Target, the methylated-DNA-[protein]-cysteine S-methyltransferase DNA binding domain-containing protein from Actinomycetes: MADALPPLVEAVLDVVEAIPPGRVMSYGQIGELVGVGPRRVGNVMSTYGALMPWWRVVRADGRLATGHEQRALQHLQSERTALVSGGFRVDMALARHIPA
Starting binder, a nanobody: QVQLVESGGGSVQAGGSLRLSCAASGRTDSINLVAWFRQAPGKERENVAVIMLDSGKAYYAESVKGRFTISRDNAKNTVYLQMNSLKPEDTAVYYCAAIDVAKNLDYGLGGAGYWGQGTQVTVSS

The site lay mainly on helices of the target, with Leu5, Pro6, Val9, Glu10, Leu13, Asp14 and Glu17 along one stretch and Arg40, Asn43, Val44, Thr47, Tyr48 and Leu51 along another; Met52 sat in a loop. It was thus a greasy surface edged with acidic residues. Everything reported here, structures and outcomes alike, was computed, and no experiment has tested it. Residues were numbered sequentially along each chain, not by an antibody scheme.

In the starting complex, the binder's Leu33 (CDR1) lay against the target's Val9 and Tyr48. From CDR2, Val50 met Tyr48 and Leu51, Met52 met Val9 and Glu10, Ser55 hydrogen-bonded to Glu10, and Lys57 formed a salt bridge with Asp14. From CDR3, Val101 touched Val9, Leu105 touched Arg40, and Leu109 touched Thr47, while the backbone of Asp106 hydrogen-bonded to Asn43. Framework residue Asn47 rested on Leu51.

Trial 1 tested Tyr59→His in CDR2. The binder's Tyr59 lay against the target's Glu10, Leu13 and Met52, and its side chain hydrogen-bonded to the backbone of Glu10 and to Asp14. For the Tyr59→His variant, the predicted strength of binding shrank greatly, and the swap was dropped. No dependable placement emerged for His59, so contacts could not explain the result. Histidine is smaller and more polar than tyrosine, which may have suited the greasy part of this pocket less well.

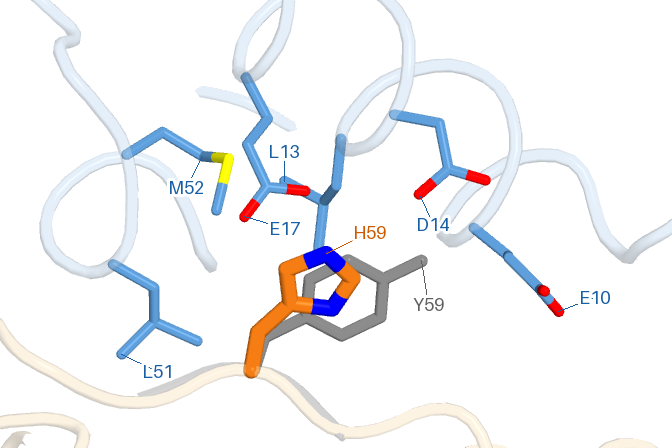
Close-up of Tyr59→His laid onto the earlier design's pose, with the old side chain in gray, the new one in orange and target residues Glu10, Leu13, Asp14, Glu17, Leu51 and Met52 in blue. Each close-up shows one of several predicted models, with close polar atoms joined by dashes; the description keeps to bonds found in a majority of the models.

Trial 2 combined Tyr59→Arg + Leu105→Pro. Tyr59 held the contacts just described, and Leu105, in CDR3, lay against the target's Arg40. With Tyr59→Arg + Leu105→Pro installed, the nanobody was predicted to prove a far inferior binder, so neither swap was kept. The model settled on no trustworthy position for either new residue. Arginine's charge might have suited the acidic neighbors, but it could not replace tyrosine's aromatic ring; the share of the loss due to Pro105 was unknown.

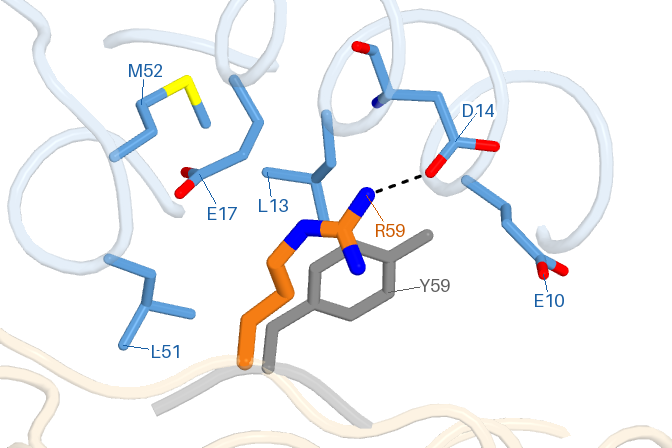
Close-up of Tyr59→Arg, with target residues Glu10, Leu13, Asp14, Glu17, Leu51 and Met52 drawn.

Trial 3 returned to position 59 with Tyr59→Leu alone, again replacing the side chain that bridged Glu10, Leu13, Asp14 and Met52 of the target. The variant Tyr59→Leu behaved in the predictions as a binder roughly equivalent to the best design so far, which was left unchanged. Leu59 rested on the target's Leu51 and made neither of tyrosine's hydrogen bonds. Elsewhere, the binder's Leu105 gained contact with Val9 while Met52 lost it. Leucine's greasy bulk may have made up for the missing polar contacts.

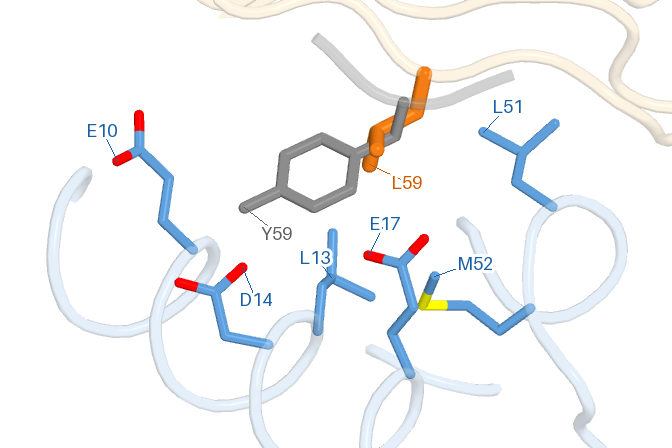
Close-up of Tyr59→Leu, with target residues Glu10, Leu13, Asp14, Glu17, Leu51 and Met52 drawn.

Trial 4 paired Met52→Phe + Leu109→Phe. The binder's Met52, in CDR2, lay against the target's Val9 and Glu10; Leu109, in CDR3, lay against Thr47. Were the nanobody to take on Met52→Phe + Leu109→Phe, the predicted result would be an improvement in binding, and both swaps were carried forward. Phe52 kept Val9 and Glu10 and added Pro6, whereas Phe109 found no steady partner. Val101 also reached Pro6, and the backbones of Asn104 and Leu105 hydrogen-bonded to Tyr48 and Thr47. Val50 lost Tyr48, and Tyr59 no longer packed against Glu10. The larger aromatic ring at 52 probably helped cover the greasy patch, though the pair could not be separated.

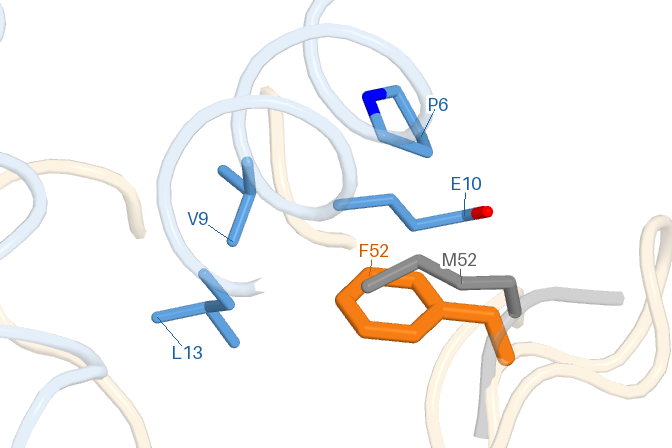
Close-up of Met52→Phe, with target residues Pro6, Val9, Glu10 and Leu13 drawn.

Trial 5 combined Phe52→Val + Tyr59→Leu. In the best design so far, Phe52 covered the target's Pro6, Val9 and Glu10, while Tyr59 packed against Leu13, Asp14 and Met52 and kept its hydrogen bonds to Asp14 and the backbone of Glu10. Scored the Phe52→Val + Tyr59→Leu variant; predicted verdict, strongly detrimental, and both swaps were discarded. Neither new side chain was placed with any confidence. Valine is much smaller than phenylalanine and may have left the patch uncovered, but the trial did not show which swap mattered more.

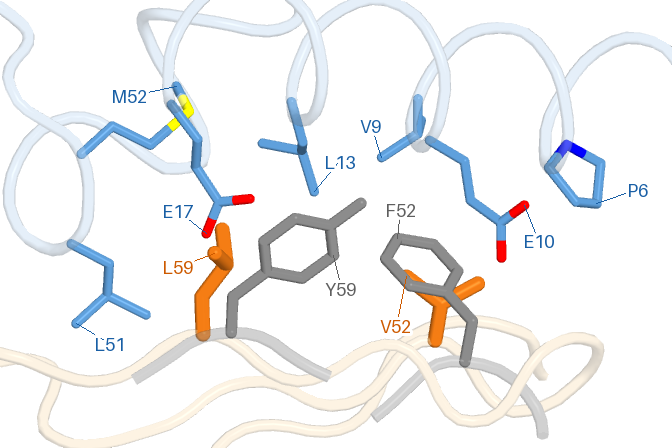
Close-up of Phe52→Val and Tyr59→Leu, with target residues Pro6, Val9, Glu10, Leu13, Glu17, Leu51 and Met52 drawn.

Trial 6 tested Tyr59→Val + Ala102→Val. Tyr59 held the same contacts as before, and the binder's Ala102, in CDR3, only grazed the target's Leu5. The predicted effect of Tyr59→Val + Ala102→Val on binding, judged against the best design so far, was a large reduction, and the swaps were not kept. Val59 lay against Leu51 and Met52, and Val102 gained Leu5 and Pro6. Lys57 packed on Asp14 and formed a salt bridge with Glu17, but Phe52 lost Pro6. At 59, valine's smaller size and lack of hydrogen-bonding groups may have cost more than these gains returned.

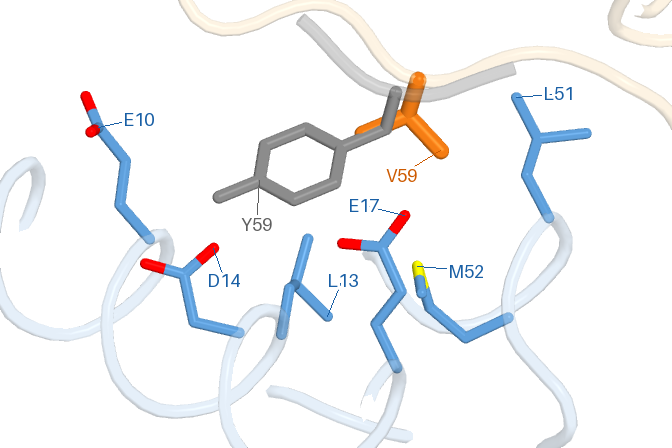
Close-up of Tyr59→Val, with target residues Glu10, Leu13, Asp14, Glu17, Leu51 and Met52 drawn.

Trial 7 paired Tyr59→Trp + Gly108→Tyr. Tyr59 still spanned Glu10, Leu13, Asp14 and Met52 of the target, and the binder's Gly108, in CDR3, skimmed Thr47 and Tyr48. For the Tyr59→Trp + Gly108→Tyr variant, the predicted strength of binding shrank greatly, and the best design so far stood. Neither aromatic newcomer settled into a reliable position, leaving the loss unexplained by contacts. Both swaps added bulk, which this closely packed region may not have accommodated.

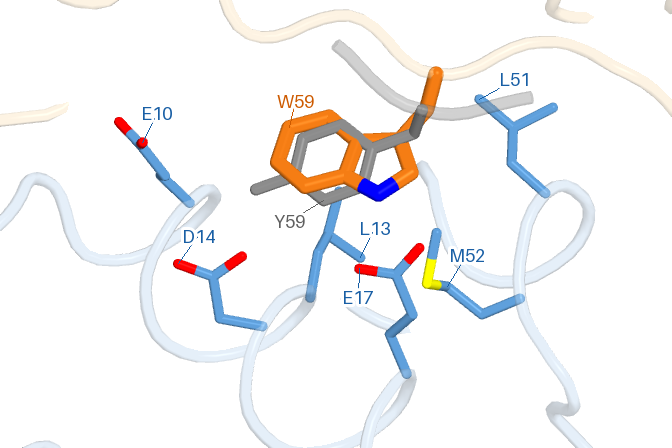
Close-up of Tyr59→Trp, with target residues Glu10, Leu13, Asp14, Glu17, Leu51 and Met52 drawn.

Trial 8 made one swap, Val50→Ile, in CDR2. The binder's Val50 lay against the target's Leu51. With Val50→Ile installed, the nanobody was predicted to prove a superior binder, and Ile50 was carried forward. It touched the same residue as before, so the listed contacts did not account for the gain. Isoleucine is slightly larger and equally greasy, and may simply have filled the space beside Leu51 better.

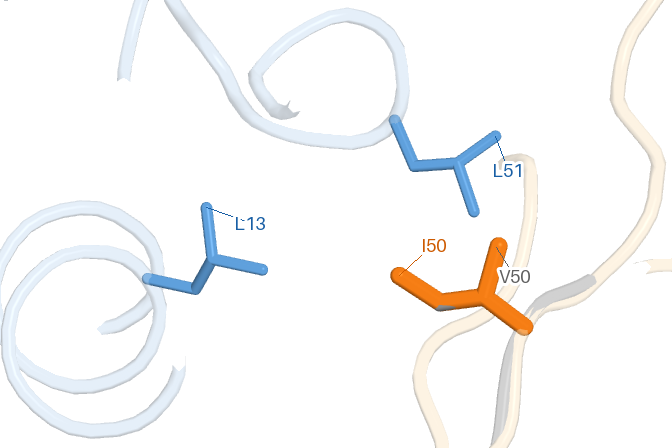
Close-up of Val50→Ile, with target residues Leu13 and Leu51 drawn.

Trial 9 combined Phe52→Lys + Leu105→Glu. The binder's Phe52 covered the target's Pro6, Val9 and Glu10; Leu105 lay against Arg40 and Tyr48, with its backbone hydrogen-bonded to Thr47. The variant Phe52→Lys + Leu105→Glu behaved in the predictions as a severely compromised binder, and both swaps were dropped. No position for Lys52 or Glu105 could be trusted. Each replaced a greasy side chain with a charged one, a likely poor exchange on this surface even with oppositely charged residues nearby.

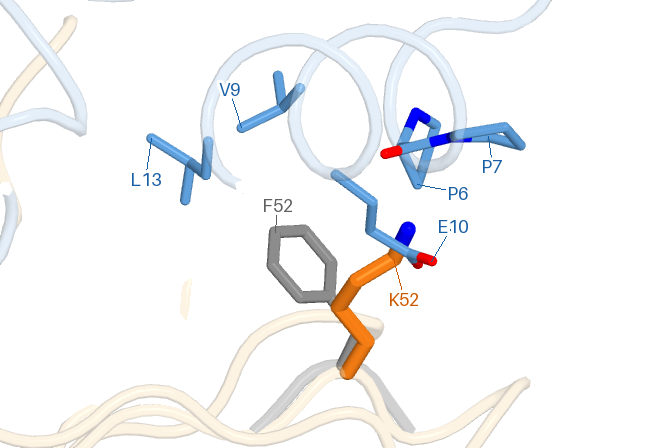
Close-up of Phe52→Lys laid onto the earlier design's pose, with target residues Pro6, Pro7, Val9, Glu10 and Leu13 drawn.

Trial 10 tested Tyr59→Gly alone, at the position that packed on the target's Leu13, Asp14 and Met52 and hydrogen-bonded to Asp14 and the Glu10 backbone. Were the nanobody to take on Tyr59→Gly, the predicted result would be a large loss of binding; Tyr59 was retained. Gly59 made only faint contact with Leu51 and Met52, and the backbone of Val101 lost its hydrogen bond to Tyr48. Glycine has no side chain with which to fill the pocket, which probably explains much of the drop.

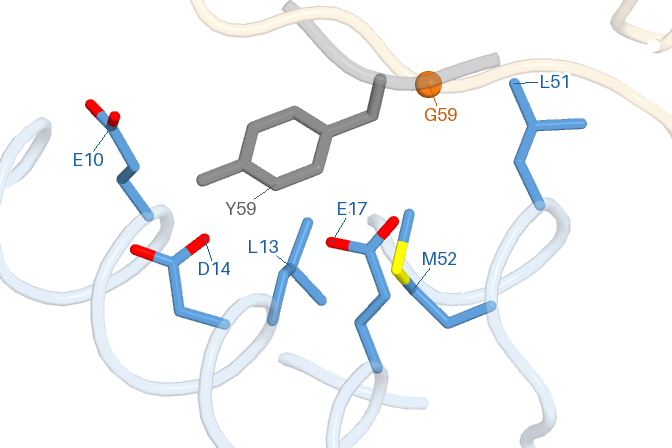
Close-up of Tyr59→Gly, with target residues Glu10, Leu13, Asp14, Glu17, Leu51 and Met52 drawn.

Trial 11 tested Phe52→Asn alone, replacing the ring that lay over the target's Pro6, Val9 and Glu10. Scored the Phe52→Asn variant; predicted verdict, strongly detrimental, and Phe52 stayed. The new residue had no well-defined position, so its contacts could not be read. Asparagine is smaller and polar, and was probably a weak match for Pro6 and Val9.

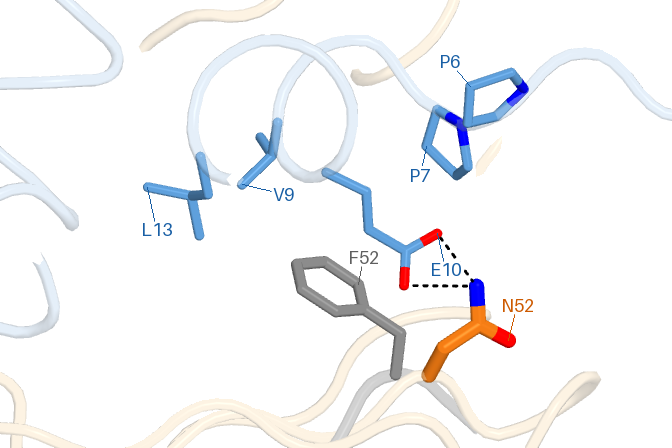
Close-up of Phe52→Asn, with target residues Pro6, Pro7, Val9, Glu10 and Leu13 drawn.

Trial 12 paired Phe52→Ala + Ala102→Leu. Phe52 held the same three target residues, and Ala102 brushed Leu5. The predicted effect of Phe52→Ala + Ala102→Leu on binding, judged against the best design so far, was a large reduction, and neither swap was kept. Both new side chains were left without a credible placement. Alanine is greasy but far too small to cover what phenylalanine covered, a plausible cause, though Leu102 may have contributed.

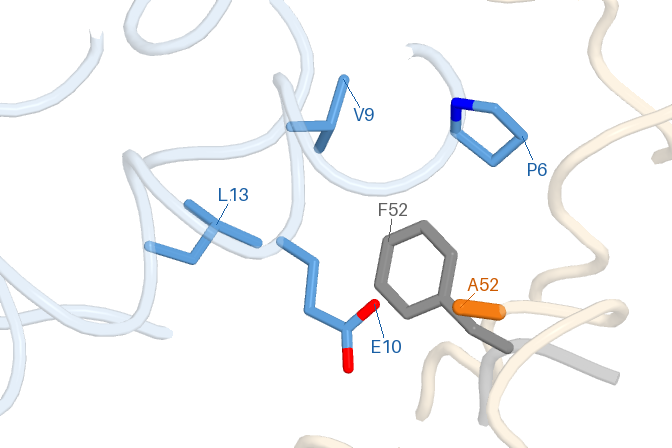
Close-up of Phe52→Ala, with target residues Pro6, Val9, Glu10 and Leu13 drawn.

Trial 13 combined Asn32→Asp + Asn104→Ser. The binder's Asn32, in CDR1, lay against the target's Pro6, and the backbone of Asn104, in CDR3, hydrogen-bonded to Tyr48. For the Asn32→Asp + Asn104→Ser variant, the predicted strength of binding grew, and both swaps were carried forward. Asp32 still met Pro6. Ser104 hydrogen-bonded to Thr47 through its backbone and to Tyr48 through its side chain. Ile50 gained Tyr48, and Leu105 gained Val9 and Val44, while Ile99 and Val101 drew away from Tyr48. Serine's small hydroxyl side chain may have suited this polar spot, but the pair was not separated.

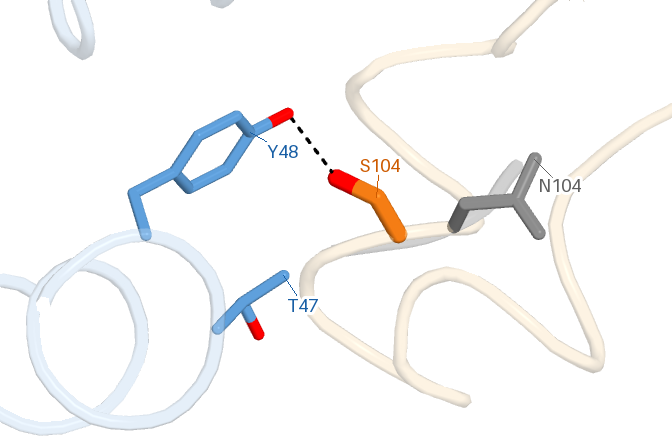
Close-up of Asn104→Ser, with target residues Thr47 and Tyr48 drawn.

Trial 14 paired Ile99→Val + Leu105→Val, both in CDR3. The binder's Ile99 just reached the target's Tyr48, while Leu105 packed against Val9, Val44 and Tyr48. With Ile99→Val + Leu105→Val installed, the nanobody was predicted to prove an inferior binder, and the swaps were dropped. Val99 kept its marginal contact. Val105 had only light contact with Val9, Arg40, Asn43, Thr47 and Tyr48, and Lys57 no longer packed on Glu10. Valine's shorter side chain probably filled less of the space at 105.

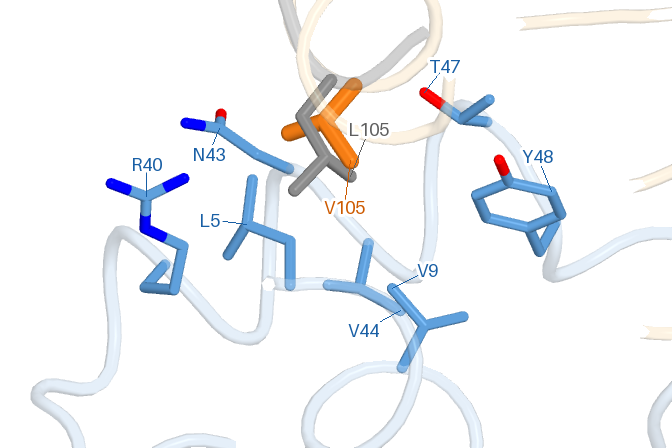
Close-up of Leu105→Val, with target residues Leu5, Val9, Arg40, Asn43, Val44, Thr47 and Tyr48 drawn.

Trial 15 combined Phe52→Leu + Phe109→Gly. Phe52 covered the target's Pro6, Val9 and Glu10, and Phe109, by now well placed, lay against Thr47 and Tyr48. The variant Phe52→Leu + Phe109→Gly behaved in the predictions as a severely compromised binder, and both phenylalanines were retained. Leu52 kept Pro6 and Glu10 but lost Val9; Gly109 hardly met Thr47. Leu105 exchanged Val9 for Asn43, Ile50 lost Tyr48, and the Ser104 backbone lost its hydrogen bond to Thr47. Together the swaps removed two aromatic rings, a likely cost in greasy contact.

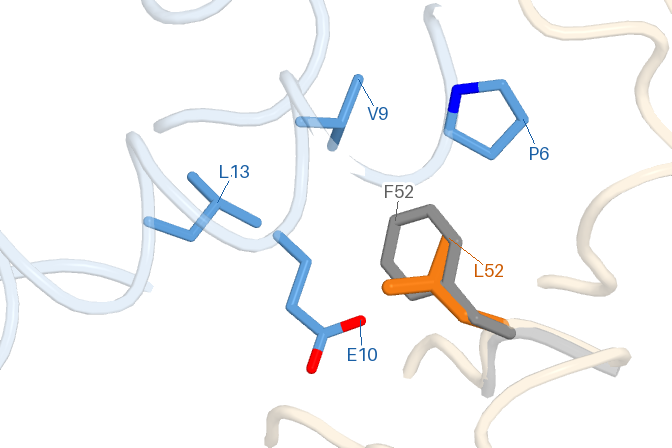
Close-up of Phe52→Leu, with target residues Pro6, Val9, Glu10 and Leu13 drawn.

Trial 16 tested Ser104→Ala alone. The binder's Ser104 hydrogen-bonded to the target's Thr47 through its backbone and to Tyr48 through its side chain. Were the nanobody to take on Ser104→Ala, the predicted result would be a loss of binding, so Ser104 stayed. Ala104 only skirted those two residues. Val101 regained Tyr48, by packing and by a backbone hydrogen bond, and Leu105 gained Asn43 but lost Val9; Ile50 lost Tyr48 and Phe109 lost Thr47. Alanine lacks the hydroxyl needed for the side-chain hydrogen bond, a probable part of the loss.

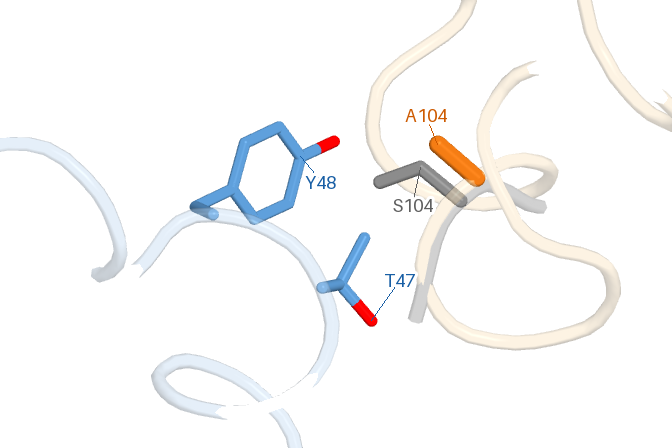
Close-up of Ser104→Ala, with target residues Thr47 and Tyr48 drawn.

Trial 17 paired Phe52→Ile + Leu105→Arg. Phe52 held Pro6, Val9 and Glu10 of the target, and Leu105 held Val9, Val44 and Tyr48. Scored the Phe52→Ile + Leu105→Arg variant; predicted verdict, strongly detrimental, and neither swap was kept. Ile52 met only Glu10, and Arg105 only grazed Asn43. Val101 lost Pro6, Phe109 lost Thr47, and the Ser104 backbone lost its hydrogen bond to Thr47. A charged side chain was probably a poor stand-in for leucine among such greasy neighbors, while Ile52 covered less than the ring had.

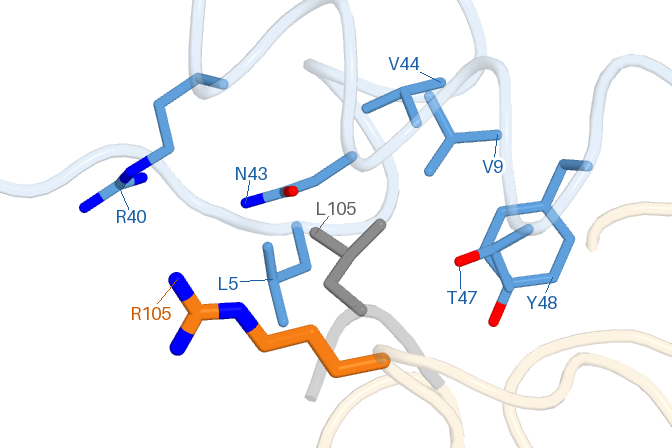
Close-up of Leu105→Arg, with target residues Leu5, Val9, Arg40, Asn43, Val44, Thr47 and Tyr48 drawn.

Trial 18 combined Tyr59→Gly + Phe109→Leu. Tyr59 packed on the target's Leu13, Asp14 and Met52 and hydrogen-bonded to Asp14 and the Glu10 backbone; Phe109 lay against Thr47 and Tyr48. The predicted effect of Tyr59→Gly + Phe109→Leu on binding, judged against the best design so far, was a reduction, and both swaps were discarded. Leu109 kept both of its partners, but Gly59 scarcely met Leu51. Lys57 gained Leu13, Glu62 gained Trp55, and the Leu105 backbone hydrogen-bonded to Asn43; Leu105 lost Val9, and the Ser104 backbone lost Thr47. The missing side chain at 59 was the likelier source of the loss.

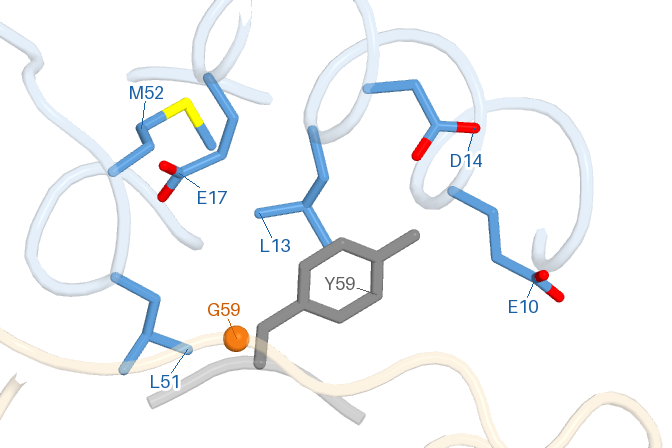
Close-up of Tyr59→Gly, with target residues Glu10, Leu13, Asp14, Glu17, Leu51 and Met52 drawn.

The best design overall was the one reached in trial 13, carrying Asn32→Asp, Val50→Ile, Met52→Phe, Asn104→Ser and Leu109→Phe. It was predicted to bind far better than the starting nanobody, and its modelled interface was confident.

Final binder: QVQLVESGGGSVQAGGSLRLSCAASGRTDSIDLVAWFRQAPGKERENVAIIFLDSGKAYYAESVKGRFTISRDNAKNTVYLQMNSLKPEDTAVYYCAAIDVAKSLDYGFGGAGYWGQGTQVTVSS

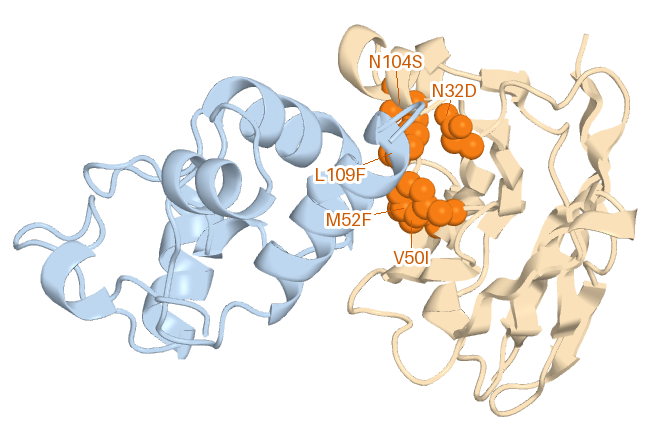
The whole final complex, with the target in pale blue, the binder in pale orange and the side chains that differ from the start shown as orange spheres.

Taken together, the predictions favored a binder that covered the greasy helical surface with well-sized side chains and met its acidic edge with polar or positive ones. Position 52 favored phenylalanine over Pro6, Val9 and Glu10. Asparagine alone was predicted to be far worse there, and valine, lysine, alanine, leucine and isoleucine all fell in combinations, so small or polar replacements are best avoided. Position 59 favored tyrosine, which joined greasy packing to hydrogen bonds with Asp14 and the Glu10 backbone. Histidine and glycine each failed alone in the predictions, yet leucine alone matched tyrosine in the starting design, so the hydrogen bonds did not appear strictly necessary in that setting.

Position 50 favored isoleucine beside Leu51. Position 105 appeared to want leucine near Val9, Val44 and Tyr48: proline, glutamate, valine and arginine all accompanied losses, though never alone. Serine suited position 104, where alanine alone was predicted to be worse. A large greasy residue seemed suitable at 109, with phenylalanine in the best design, but its own contribution was never isolated; nor was that of Asp32. Lys57 and Lys65, never varied, formed modelled salt bridges with Asp14 and Glu17, and Ser55 hydrogen-bonded to Glu10, so keeping them is a sensible default rather than a tested rule.